# Binder design against a tail tube GTA-gp10-like protein

The target is the tail tube GTA-gp10-like protein from Rhizobium sp. BK313.

Target sequence: MTKKIDELTDRVRDIDARCSVQELLIAQLLARVGIVTGDPHLFVNGVMQLVGNDLKDAAALVTNKEDAQRAAYALESFASFATMMQQALEVVPKN

Starting binder: MSAKEKIEKAISMIKSIKESGIKPTDEELAEIYSLLEEAADDPDGNPLDVINGYKDAARLIAEFN

Backbone model:
Amino acid sequence: MTKKIDELTDRVRDIDARCSVQELLIAQLLARVGIVTGDPHLFVNGVMQLVGNDLKDAAALVTNKEDAQRAAYALESFASFATMMQQALEVVPKN
Amino acid sequence: MSAKEKIEKAISMIKSIKESGIKPTDEELAEIYSLLEEAADDPDGNPLDVINGYKDAARLIAEFN
């Protein structure tokens, strides 16, 4: 039991670190592509709206505990990432 | 009713249901989703507040299922 918990804990830490790296890479890509488009605010907000709409639609369909918990975690993670991107965009002049 | 007021009402309904301890009816869930959807469609609505409303609704479903 304790060894299985330790292995799961290590696996969770590995996944958390990988997700953090991926979030940073995605944030950089969004910002740099946004600059290339000539309107970083419009581009980033457009991408976030599309993803947010998909997540809202999926969440409205759940009926069981496991799917609802997964949807809540996804929406929470999305809101956190969107907040970070808005803060990053605050240092970019609007066109 | 403003987008902000619709979101606040949806959250208030969610909180009231959680405090009651009684599983929400299909009608209560439908009203919550209707308020959130209307706020999402309103250009004056705060997108993050809407997302957090959907998160709270999902957690309500998880609590009672």

All structures and binding effects here are predictions from modelled interfaces, not measurements.

## Design 1

Q: How does A58F, in binder helix 3, bind compared with the template, meaning the best design so far?

A: It is predicted to bind far more weakly. Binder A58 rests against target A72, whereas the phenylalanine variant finds no reliable binding position. The ring may lack room in these surroundings.

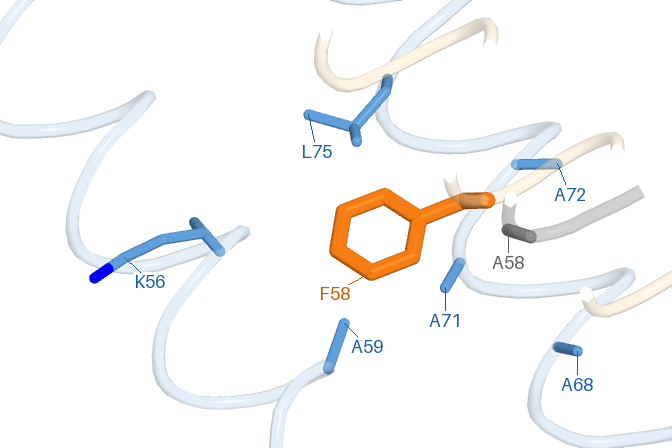
A58F near target A68, A72 and L75, with the old side chain gray, the new one orange and target residues blue. These views use one predicted model apiece and draw its polar contacts as dashes; the discussion ignores those that don't recur across predictions.

## Design 2

Q: Could P47L, in helix 3, weaken the interaction?

A: Unlikely; it is predicted to strengthen it. The proline makes no lasting contact, but leucine reaches target M48, Q49 and F78, probably burying more nonpolar surface. Binder A40 also gains target K56, while binder I51 loses K56 and binder N65 loses target N64. This becomes the template.

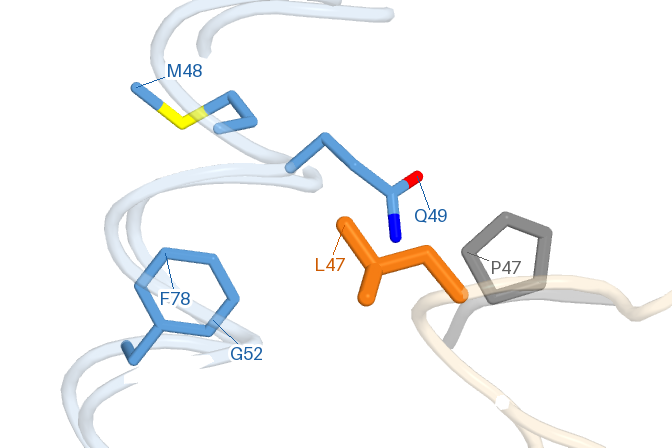
P47L beside target M48, Q49, G52 and F78.

## Design 3

Q: Is it correct that E37Q, in helix 2, outperforms the template?

A: No; predicted binding is about on par. The glutamate has no stable contact, and the neutral glutamine only grazes target K56 and D57, so the charge seems to matter little. The template stays.

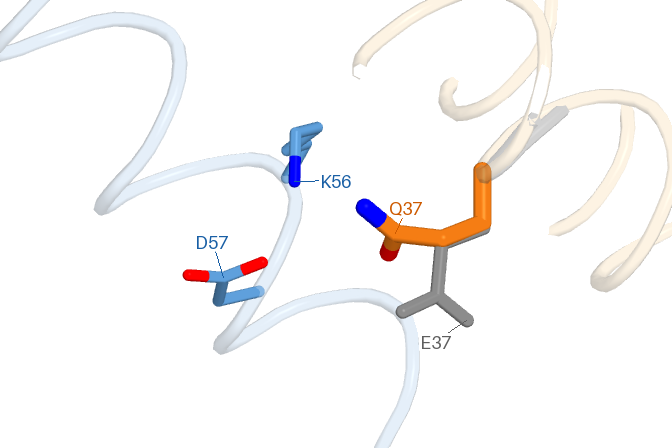
E37Q beside target K56 and D57.

## Design 4

Q: How does I51F, in helix 3, compare with the template?

A: Predicted binding is much weaker. Binder I51 sits against target G52, L75 and F78, and with phenylalanine the complex cannot be modelled confidently. Both side chains are hydrophobic, so the likely problem is shape.

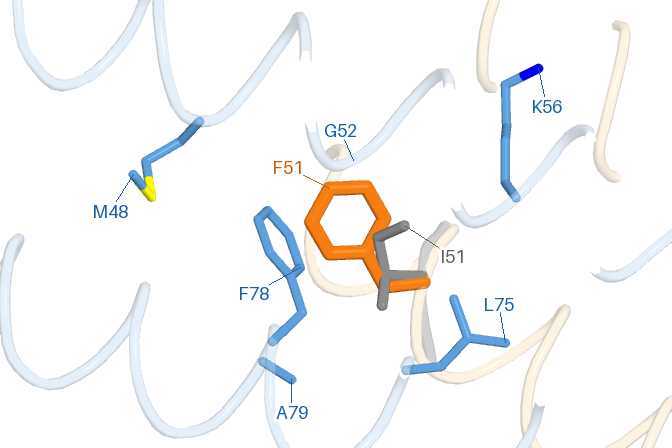
I51F laid onto the earlier design's pose, near target G52, L75 and F78.

## Design 5

Q: Could Y33E/V50L/R59K weaken the interaction?

A: Yes, it is expected to weaken it greatly. In the template, binder Y33 in helix 2 touches target A60. In helix 3, V50 brushes target K56, and R59 lies against target A72 and forms a salt bridge with E76. The variant has no dependable pose. Trading a ring for a charge or shortening the basic side chain could each hurt, but the swaps cannot be separated.

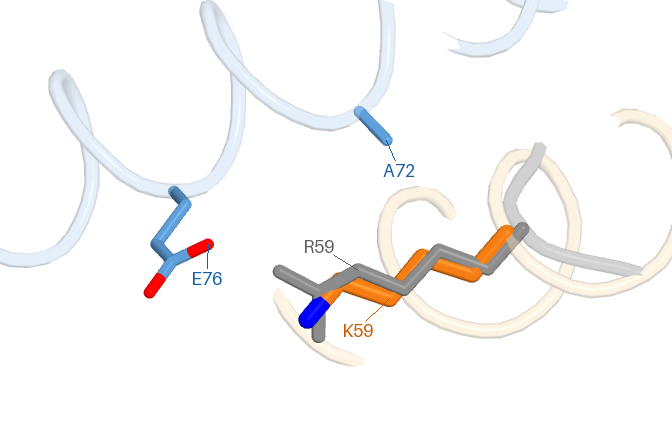
R59K beside target A72 and E76.

## Design 6

Q: Is it correct that L47I outperforms the template?

A: No; it is predicted to underperform. Binder L47 contacts target M48, Q49 and F78, while isoleucine keeps only Q49. Leucine branches farther from the backbone, which probably lets it reach the nonpolar side chains that its isomer misses.

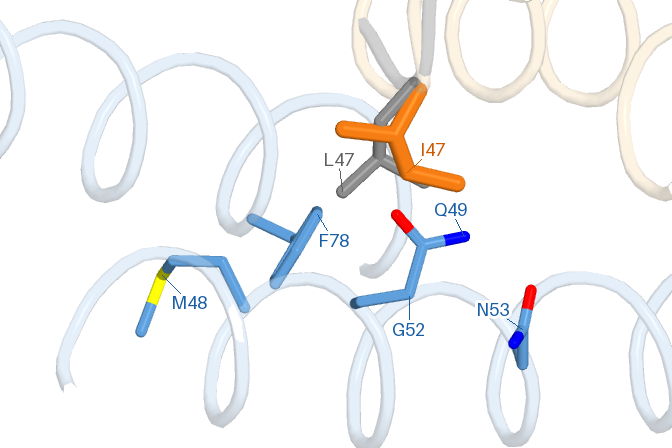
L47I beside target M48, Q49 and F78.

## Design 7

Q: How does E37Q/Y54L/A58F compare with the template?

A: It is predicted to bind more tightly, and becomes the template. Where alanine touched only target A72, binder F58 nestles among target A59, V62, A68, A71, A72 and L75, a nonpolar hollow well suited to a ring. One helical turn away, binder Y54 lay against target K56, whereas L54 merely skims target A59 and L75. Binder Q37 now meets target A60, and binder Y33 moves from A60 to target V62, T63 and N64. Binder L47 loses target M48, and binder I51 loses G52.

A58F alone fared badly in design 1, and E37Q alone changed little. Shrinking residue 54 may therefore make room for the ring, although Y54L is never tested by itself.

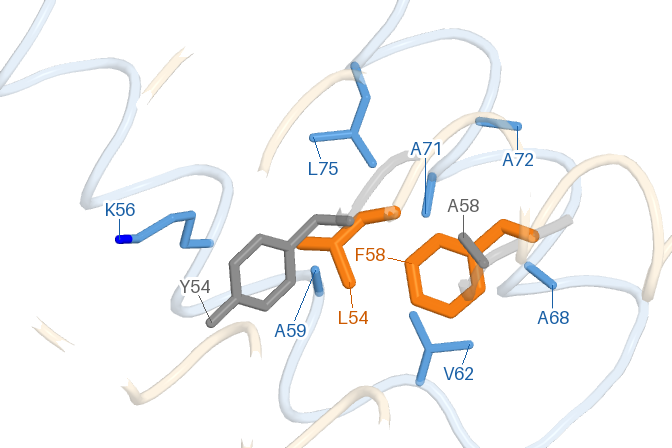
A58F and Y54L near target K56, A59, V62, A68, A71, A72 and L75.

## Design 8

Q: Could I51F/L54M/K55R, all in helix 3, weaken the interaction?

A: Yes, the predicted loss is large. Binder F51 keeps target L75 and F78, trading K56 for G52 and L55. Binder M54 settles against target A59 and A60, and binder R55 keeps target L75 and E76 but loses A72. Binder L47 leaves target F78 for N53 and K56, binder F58 loses L75, and binder Q37 loses A60, though binder A40 gains a backbone hydrogen bond to K56. The bulkier set seems to unseat its neighbours. Design 4 makes I51F a suspect, without clearing the others.

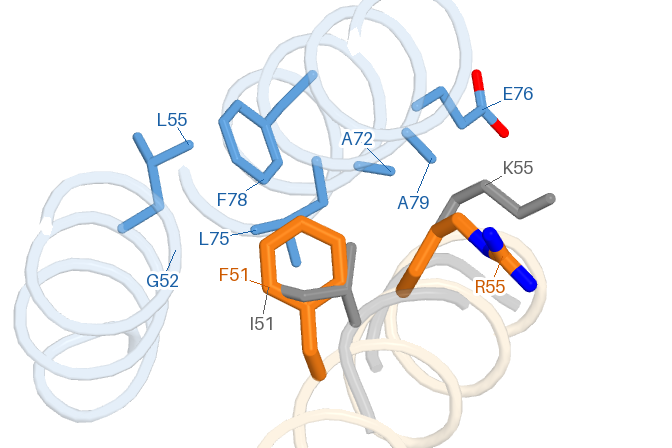
I51F and K55R near target G52, L55, L75, E76 and F78.

## Design 9

Q: Is it correct that I61Y, late in helix 3, outperforms the template?

A: No; it falls far short in predicted binding. Tyrosine keeps the isoleucine's contact with target A68 and adds N64, but binder Y33 loses target V62, T63 and N64. The new ring may displace Y33 from that loop. Gains elsewhere, including a salt bridge from binder D41 to target K56, apparently do not compensate.

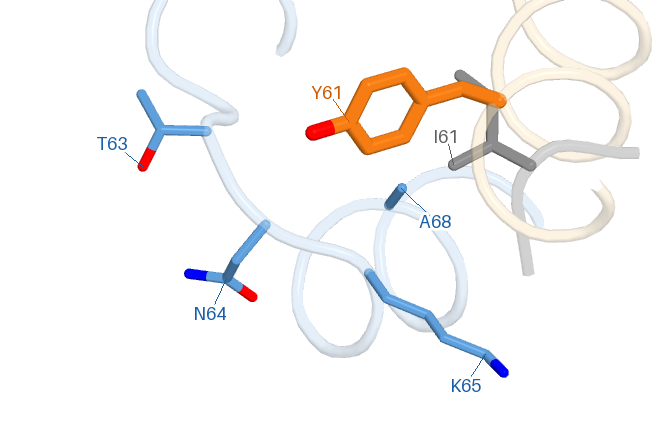
I61Y beside target T63, N64, K65 and A68.

## Design 10

Q: How does Y33T/K55N/F58W compare with the template?

A: Modelled binding is far weaker, with no trustworthy pose. The swaps shorten binder Y33, which covers the target's V62 to N64 loop, and binder K55, whose long chain lies along target A72, L75 and E76. They also enlarge the ring in the hollow. Lost reach or crowding could be responsible.

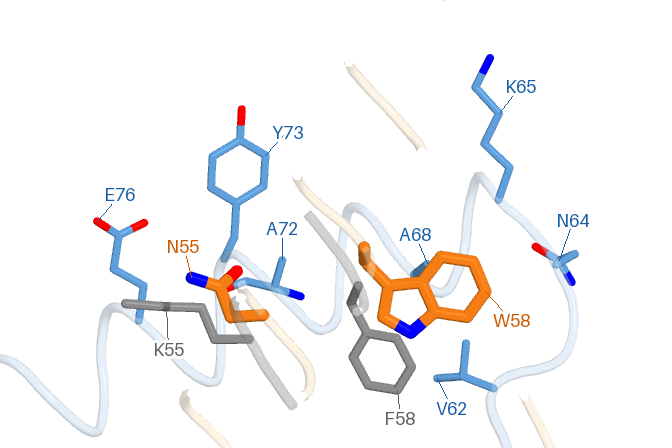
F58W and K55N laid onto the earlier design's pose, near target V62, A68, A72 and E76.

## Design 11

Q: Could A40Q/R59K/I61E weaken the interaction?

A: Yes, it is predicted to weaken it severely, and no convincing complex emerges. Binder A40, in helix 2, fits against target K56 and A60, where glutamine may be too large. Lysine may not reproduce binder R59's salt bridge to target E76, and I61E puts a charge where isoleucine meets target A68. Any of these could contribute.

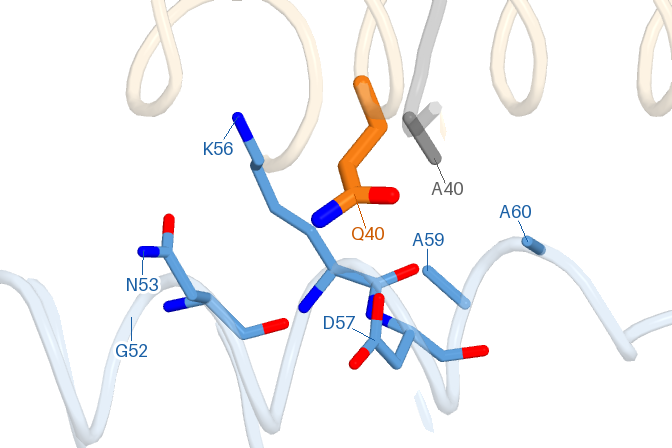
A40Q laid onto the earlier design's pose, near target K56, D57 and A60.

## Design 12

Q: Is it correct that E28Q, in helix 2, outperforms the template?

A: No; computed binding is about level. Neither side chain makes lasting contact with the target, which probably explains the indifference. The template stays.

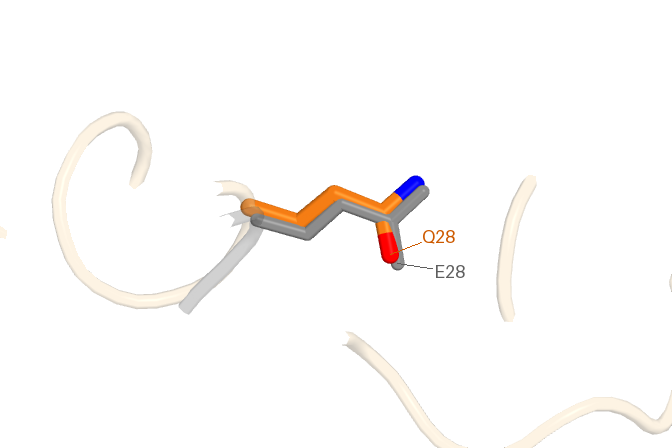
E28Q, with no target residue close enough to draw.

## Design 13

Q: How does Q37V/L48A/R59W compare with the template?

A: It is expected to bind much more weakly, and its placement is uncertain. In the template, binder Q37 touches target A60, binder L48 in helix 3 covers target A79, and binder R59 pairs with target E76. The first two get shorter, and tryptophan cannot form a salt bridge. No single swap can be blamed.

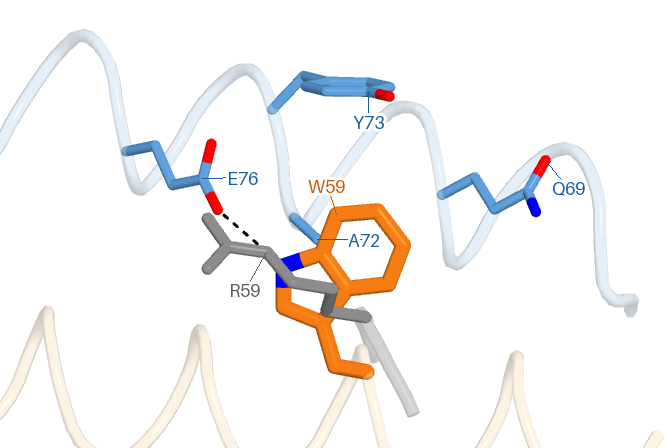
R59W beside target Q69, A72, Y73 and E76.

## Design 14

Q: Could Y33K/Q37R/L47V weaken the interaction?

A: Yes, predicted binding drops sharply, and the model settles on no reliable pose. Positive charges replace binder Y33, on the target loop, and Q37, against target A60. Binder L47 touches target Q49, G52 and F78, and valine may fall short as isoleucine seemed to, though this design does not isolate it.

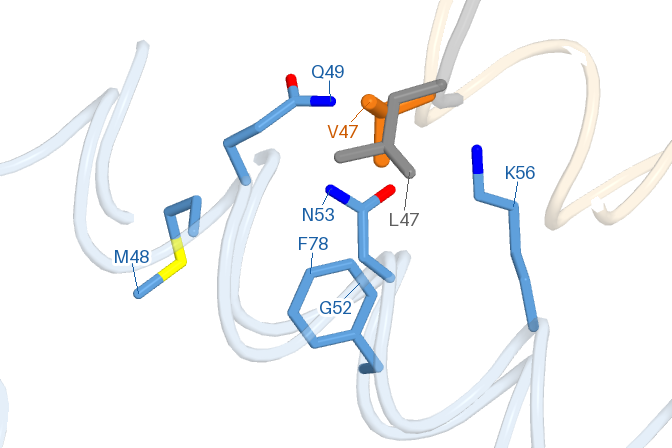
L47V near target Q49, G52 and F78.

## Design 15

Q: Is it correct that F58N outperforms the template?

A: No; it is predicted to underperform by a wide margin. Asparagine keeps target A68 and A72 but gives up A59, V62, A71 and L75, and binder Y33 loses the target loop. Binder I51 and L54 gain target G52 and K56, respectively. A small polar side chain probably leaves the nonpolar hollow underfilled.

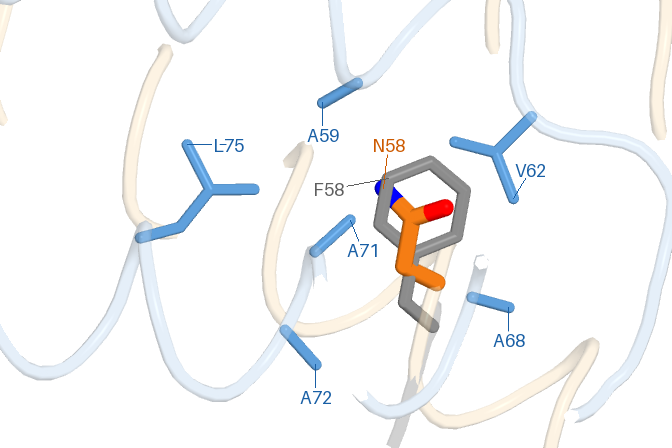
F58N among target A59, V62, A68, A71, A72 and L75.

## Design 16

Q: How does M13I/G45A/F58Q compare with the template?

A: Predicted binding is far weaker. Binder positions 13, in helix 1, and 45, in a loop, have no stable target contact before or after. Binder Q58 hydrogen-bonds to the backbone of target A59 and V62 and touches V62 and A68, but loses A71, A72 and L75. Among other shifts, binder Y33 loses target V62 and N64. Given design 15, the hydrogen bonds probably cannot replace the ring's packing, though the other swaps may contribute.

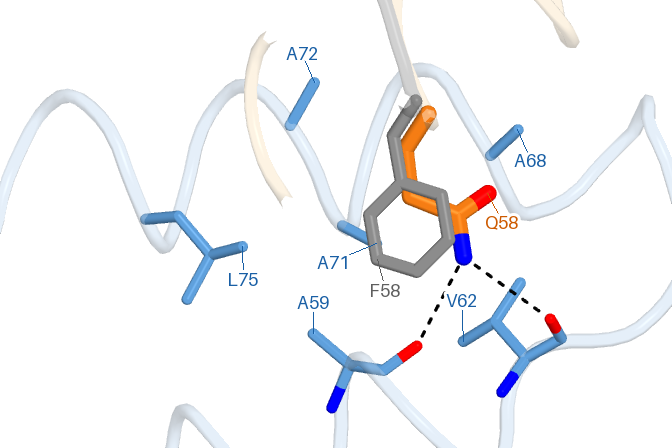
F58Q among target A59, V62, A68, A71, A72 and L75.

## What this target wants

The best binder is design 7, which carries E37Q/P47L/Y54L/A58F. It has a confidently modelled interface and is predicted to bind far better than the start.

Final binder: MSAKEKIEKAISMIKSIKESGIKPTDEELAEIYSLLQEAADDPDGNLLDVINGLKDAFRLIAEFN

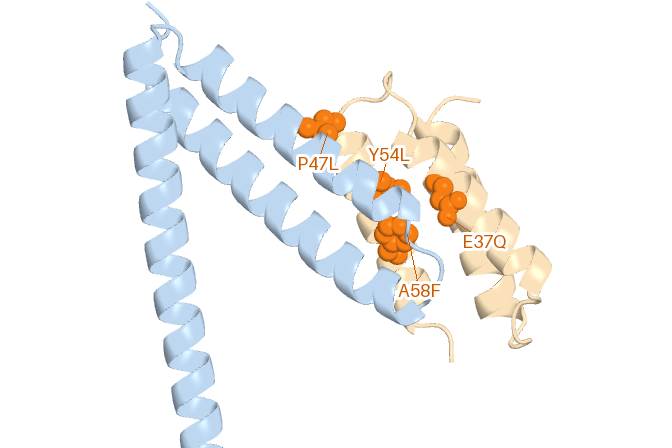
The whole final complex, with the target pale blue, the binder pale orange and side chains that differ from the start as orange spheres.

The predictions favor closely fitted nonpolar side chains along binder helix 3: leucine at 47 and isoleucine at 51, both against target F78, and phenylalanine at 58 in the hollow between target A59 and L75. That ring pays off only in the company of L54 and Q37. Isoleucine at 61, against target A68, appears to leave binder Y33 free to cover the target's V62 to N64 loop.

The favored design also keeps a small A40 against target K56 and A60, L48 on target A79, and the long, basic K55 and R59 beside target E76. These, like Y33, are changed only in combinations, so their individual importance is less certain.

The predictions argue against isoleucine at binder position 47, aromatic rings at 51 or 61, polar side chains at 58, and F58 while Y54 and E37 remain. Removing the charge at 28 or 37 does little by itself.